Side-chain substitutions in a minibinder against a putative monooxygenase

The binder in this example covers a mixed surface of loops and helices on a putative monooxygenase from the Terrabacteria group. Methionines, alanines and aromatic rings lie there among glycine-rich loops and scattered charges. Every structure and every effect below is a computational prediction, and none has been checked by experiment.

Target sequence: MQARRPQPGGINPTMTDTTANESSQANGNIPANEETPANESSLAPLSLLDFATVYKGERPADAFDRSVQWAQQAEKLGFERIWYSEHHNMKSIASSSPAVLIAHIAAKTSTINLGAGGVMLPNHAPLVIAEQFGTLAELYPGRIDLGLGRAPGTDQMTLRALRREPSAAETFPQDVAELYGYLNGPSKIPGVEAVPGMGTNVPLYILGSSLFGAQLAAHLGLPYSFASHFAPAALTQAVQVYRDNYQPSERHPEPYVIAAVNVTAADTQEEAEEQFRQVCRTRVRVMAGRGRSLTEEELDMLIDSPAGQQILDMLRYSAVGTGDVVRRYLEEFRTHAQADELMVSLQSPSTAESLRSMEILADAASLSPAQR

Starting binder: MEYYDFQLKNFEDAFAVFMEALDKYPASNPKYQKPHQAIKILFQDVFYELMTYGIYYTEEQVREKIKAAVEEALK

The binder has 75 residues, so all higher numbers belong to the target. It meets the target mainly through its first two helices and the loop after the second. Each variant is built on the incumbent, the best design so far, and compared with it; only a favored variant passes its substitutions on.

Q37M with M51S, both in the second helix, leaves predicted binding about the same. Gln37 gives up a hydrogen bond to the backbone of the target's Ala233, which methionine only grazes. Ser51 still meets Phe230 but no longer reaches Met287. The binder also shifts on the target, which may offset these losses.

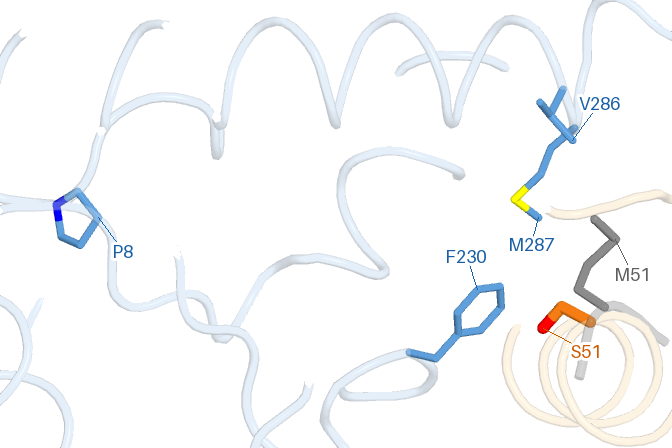
M51S beside target Phe230, Val286 and Met287, with the old side chain gray, the new one orange and target residues blue. Each close-up shows one of several predicted models, with close polar atoms joined by dashes; only those that persist from model to model count as bonds in the text.

F47M, in the second helix, is predicted to improve binding. Phe47 only skims Phe230, Met287 and Met314, whereas Met47 settles against both target methionines. A flexible nonpolar chain probably follows this surface better than a rigid ring. Although Tyr48 loses touch with His229, the variant becomes the incumbent.

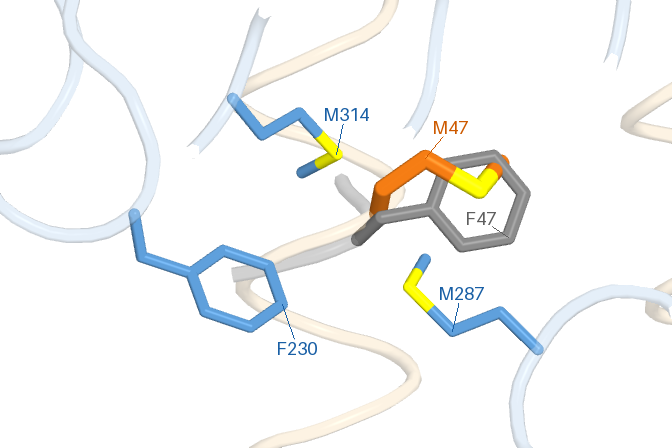
F47M with target Phe230, Met287 and Met314.

F6K and F11I, together in the first helix, are strongly favored by the calculation. Phe6 rests on Val286, while Lys6 has no stable partner; Ile11 keeps its predecessor's contact with Met287. The binder repositions, bringing Phe15 onto Met287 and letting Glu12 hydrogen-bond to the backbone of Arg290 and Gly291. Shedding bulky rings may permit a better seat, though neither substitution can be credited alone. Both are carried forward.

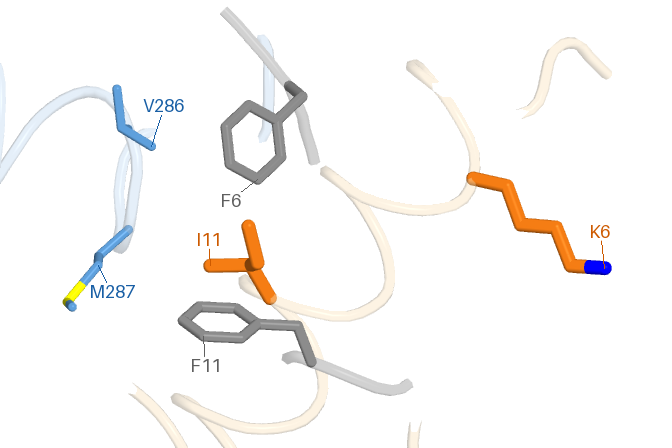
F6K and F11I with target Val286 and Met287.

M51L is predicted to impair binding severely. Leucine touches Phe230 and Met287 just as methionine does, and elsewhere the binder's Glu2 loses its salt bridge to Lys91. These contacts hardly explain so large a penalty. Since serine was tolerated in an earlier background, leucine's branched shape may matter more than its shorter reach.

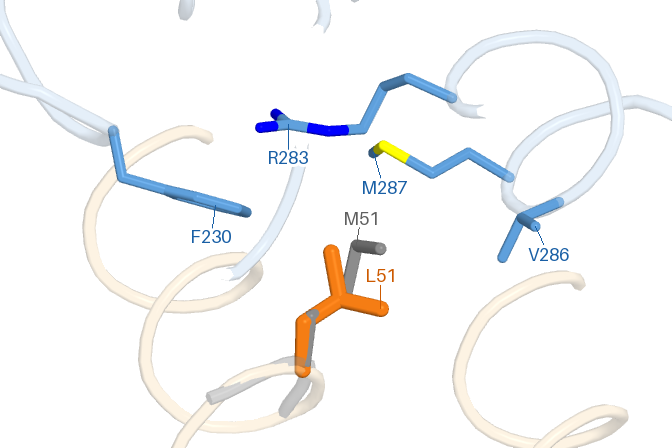
M51L among target Phe230, Arg283, Val286 and Met287.

The calculation disfavors K40S, in the second helix. Lys40 forms a salt bridge with the target's Asp313, while serine makes no lasting contact. That pairing seems worth the cost of holding a positive charge near Arg316. Elsewhere, Tyr3 gains a hydrogen bond to Asp155 and Glu2 loses its bridge to Lys91.

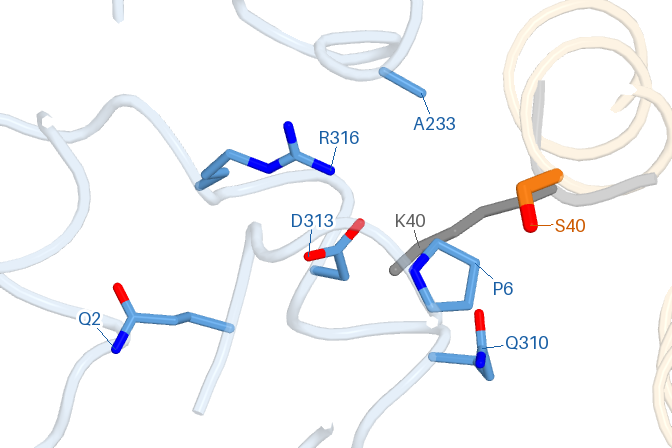
K40S near target Gln310, Asp313 and Arg316.

A27W with Q44I is heavily disfavored, and the binder can no longer be placed reliably. Ala27 lies in a loop without steady target contact. Gln44, in the second helix, nestles against Ala231, Pro232, Ala233 and Met314, hydrogen-bonding to Asp313 and the Ala233 backbone. An isoleucine side chain cannot make those bonds, so it is the likelier cause, although the tryptophan may contribute.

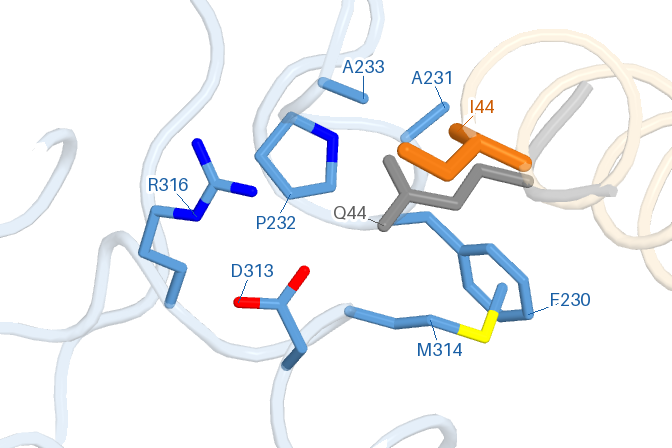
Q44I, laid onto the incumbent's pose, with target Ala231, Pro232, Ala233, Asp313 and Met314.

E12Q with I55A is predicted to improve binding. In the first helix, Glu12 lies against Arg290 and bonds to its backbone and that of Gly291. Gln12 bonds to the Val286 and Gly291 backbone and touches Met287 and Gly289. An amide both donates and accepts hydrogen bonds, which may suit this stretch of main chain. In the binder's loop, Ala55 trades isoleucine's contacts with Ala151, Gly153 and Thr154 for Pro152. The pair joins the incumbent despite losing the Glu2 bridge to Lys91, which therefore appears dispensable.

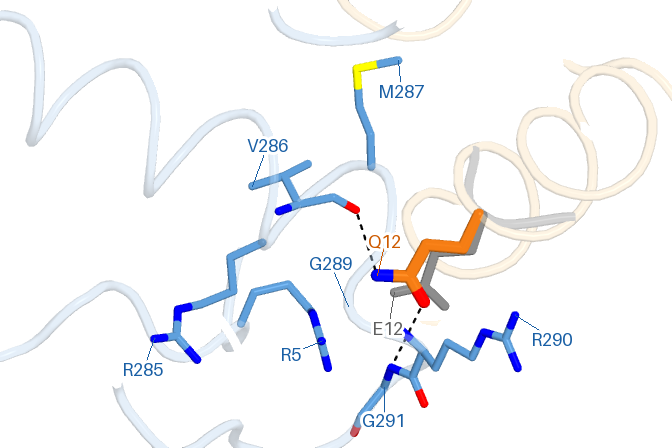
E12Q beside target Val286, Met287, Gly289, Arg290 and Gly291.

Combining Q12V and K40Y sharply impairs predicted binding. Val12 touches Arg290 but cannot reproduce glutamine's hydrogen bonds. Tyr40 lies against Ala233 and bonds to Gln310 and Asp313, yet forfeits the salt bridge. Leu22 also leaves Gln310, and Phe43 leaves Met287. Either substitution could be responsible, and the tyrosine's new contacts do not rescue the pair.

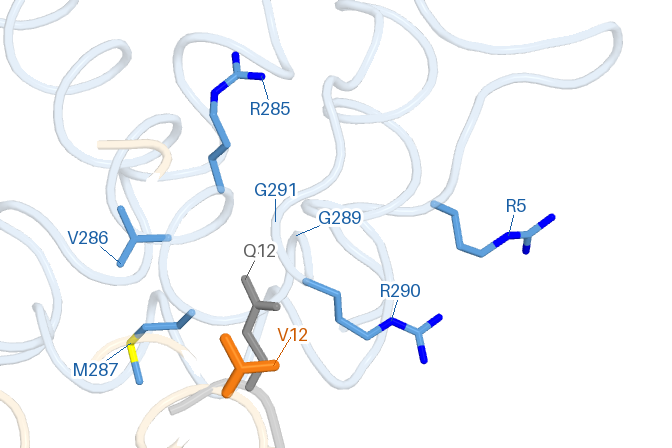
Q12V with target Val286, Arg290 and Gly291.

M19S with Q44T is strongly disfavored, yielding no trustworthy placement of the binder. In the incumbent, Met19 reaches from the first helix to Ala307 and Gln310. Both replacements shorten a contacting side chain, and threonine, though polar, may be unable to span Ala233 and Asp313 as glutamine does. The two effects cannot be separated.

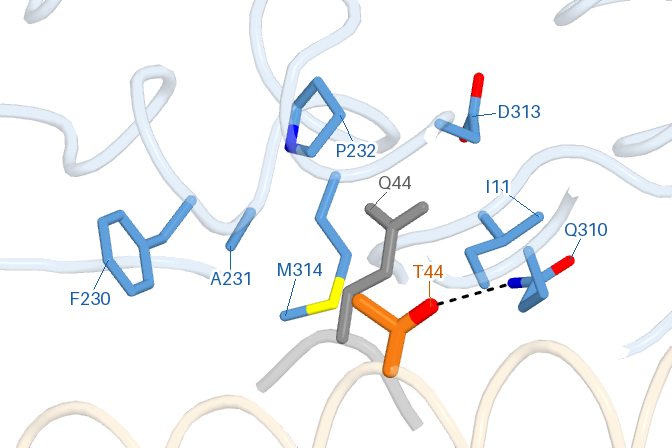
Q44T near target Ala231, Pro232, Asp313 and Met314.

The calculation is indifferent to Y4F with L8T, in the first helix. Phe4 meets Gly291 where tyrosine had no regular partner, while Thr8 keeps little of leucine's contact with Val286. Tyr53 gains a bond to the Gly117 backbone, and Tyr3 slips off Asn89 and Met90. Gains and losses may cancel.

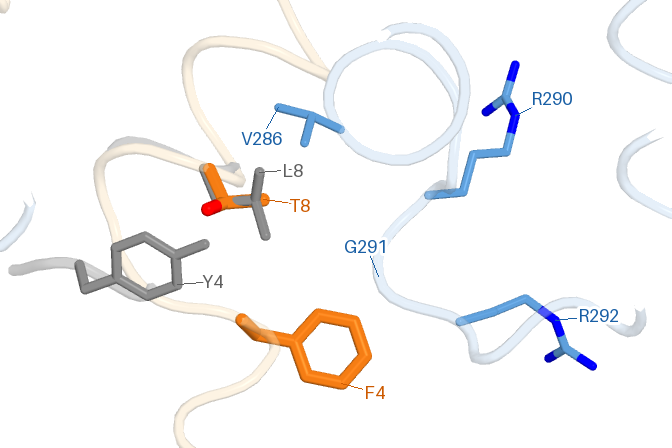
Y4F and L8T, with the old binder laid onto the new pose, near target Val286 and Gly291.

Q44E has little effect on predicted binding. Glutamate preserves glutamine's shape, its packing and its bond to the Ala233 backbone. The bond to Asp313 gives way to an encounter between like charges, perhaps compensated by a new salt bridge with Arg316. The incumbent keeps Gln44.

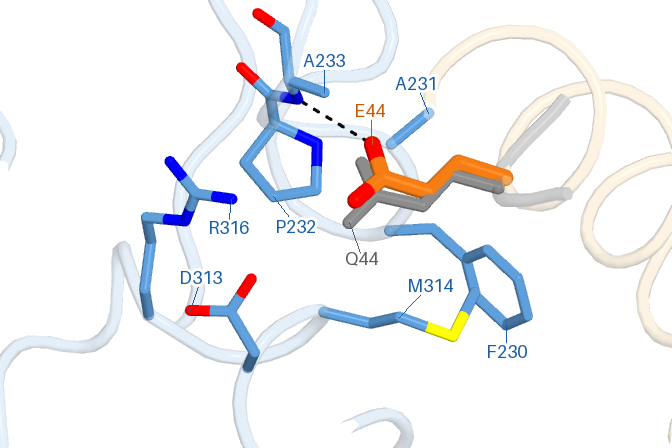
Q44E with target Ala233, Asp313, Met314 and Arg316.

Y3R, near the start of the first helix, is neither favored nor disfavored. Tyr3 rests on Asn89 and Met90 and bonds to the Asn89 backbone, whereas arginine merely brushes Lys91. Those tyrosine contacts apparently contribute little, though a new bond from Tyr53 to the Gly117 backbone could mask their loss.

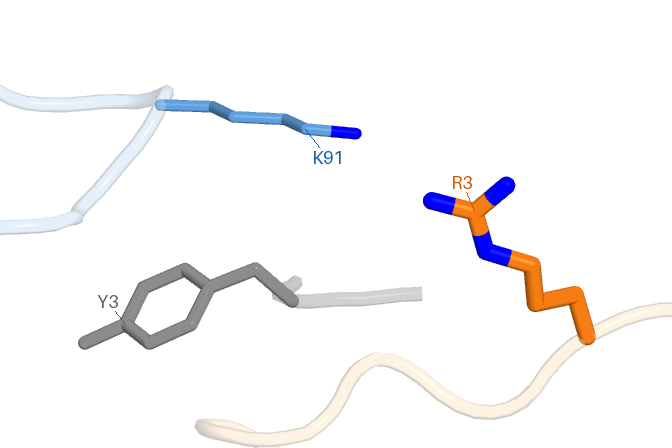
Y3R near target Lys91, with the old binder laid onto the new pose.

With Y53W, at the end of the second helix, predicted binding stays level. Tyr53 touches Met120 and Pro152. The larger ring contacts Gly118, Met120, Gly149 and Leu207, and the residue's backbone bonds to His87. The target seems to have room here, but filling it brings no clear advantage.

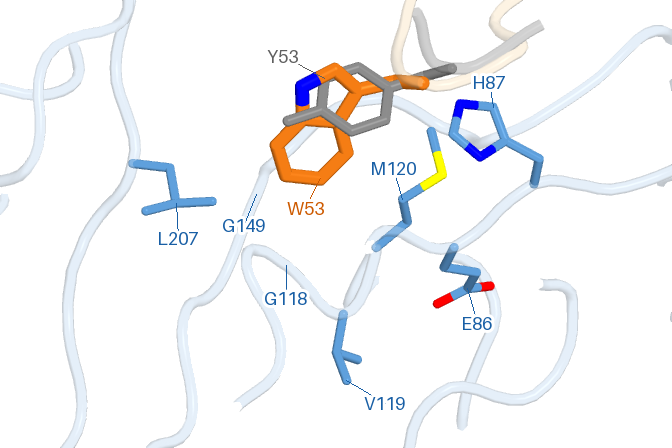
Y53W among target His87, Gly118, Met120, Gly149 and Leu207.

F15L with D45G makes no appreciable difference to the calculation. In the first helix, Leu15 retains phenylalanine's contacts with Ala288, Ala307 and Ile311 but misses Met287. In the second, Gly45 gives up aspartate's hydrogen bond to Ser209 and its contact with Ser210, suggesting that neither is essential.

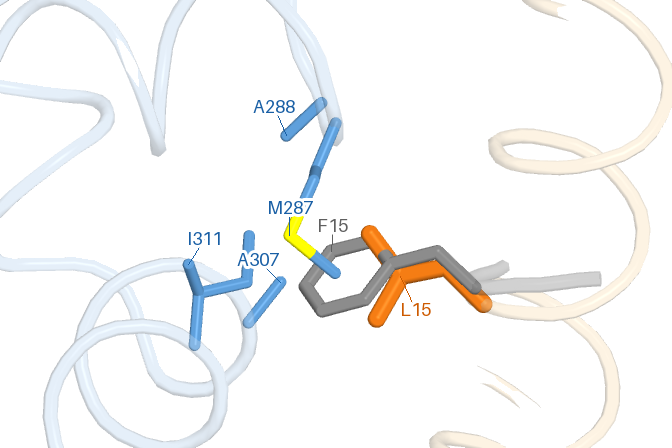
F15L with target Met287, Ala288, Ala307 and Ile311.

F15Y with D45S is predicted to bind about as well as the incumbent. Tyr15 keeps the ring's contacts and adds a hydrogen bond to the Ala307 backbone, while Ser45 takes over the bond to Ser209. The added bond may only repay the cost of removing a hydroxyl from water.

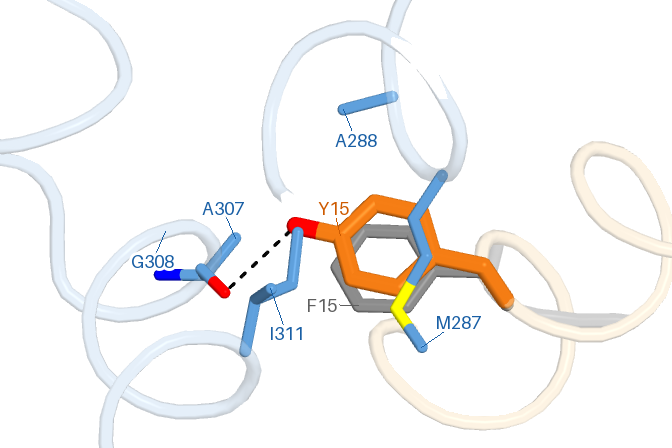
F15Y beside target Met287, Ala288, Ala307 and Ile311.

F15W is predicted to impair binding. Tryptophan meets the same target residues as phenylalanine, and Tyr53 even gains contacts with Ser85 and Gly117, so the contacts do not account for the result. Given the tolerance for leucine and tyrosine, the double ring may simply be too bulky.

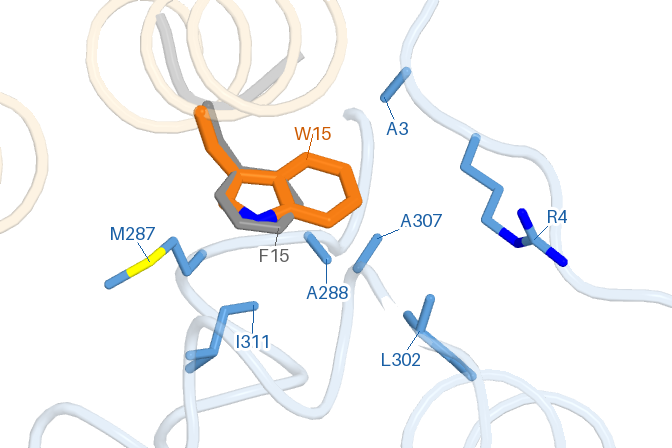
F15W among target Met287, Ala288, Leu302, Ala307 and Ile311.

The best design overall carries F6K, F11I, E12Q, F47M and I55A, and the calculation favors it strongly over the start.

Final binder: MEYYDKQLKNIQDAFAVFMEALDKYPASNPKYQKPHQAIKILFQDVMYELMTYGAYYTEEQVREKIKAAVEEALK

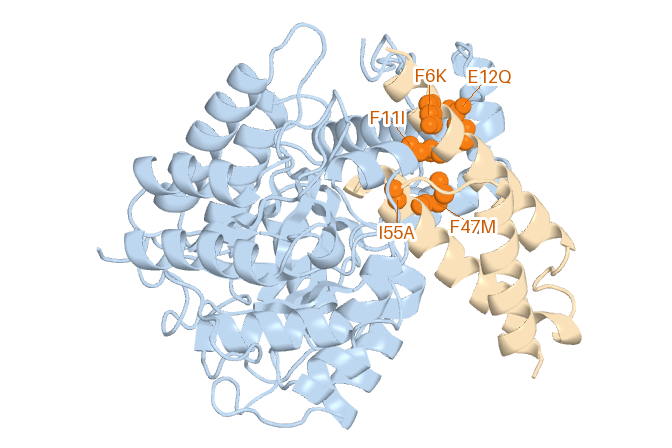
The final complex, with the target pale blue, the binder pale orange and side chains that differ from the start as orange spheres.

Against this target, the predictions favor moderately sized nonpolar side chains over Met287, Ile311 and Met314. On the binder, that means methionine at 47, phenylalanine, leucine or tyrosine at 15, and isoleucine at 11 in company with lysine at 6. Methionine at 51 links this patch to Phe230. Around it they favor polar groups with enough reach: glutamine or glutamate at 44 for the Ala233 backbone, lysine at 40 for Asp313, and glutamine at 12, tested alongside alanine at 55, for the Val286 and Gly291 backbone.

Binder positions 3, 4, 8, 37, 45 and 53 appear more forgiving. The predictions argue against leucine at 51, tryptophan at 15 and removing the charge at 40. On the less certain evidence of paired substitutions, they also discourage short, branched side chains at 12 and 44.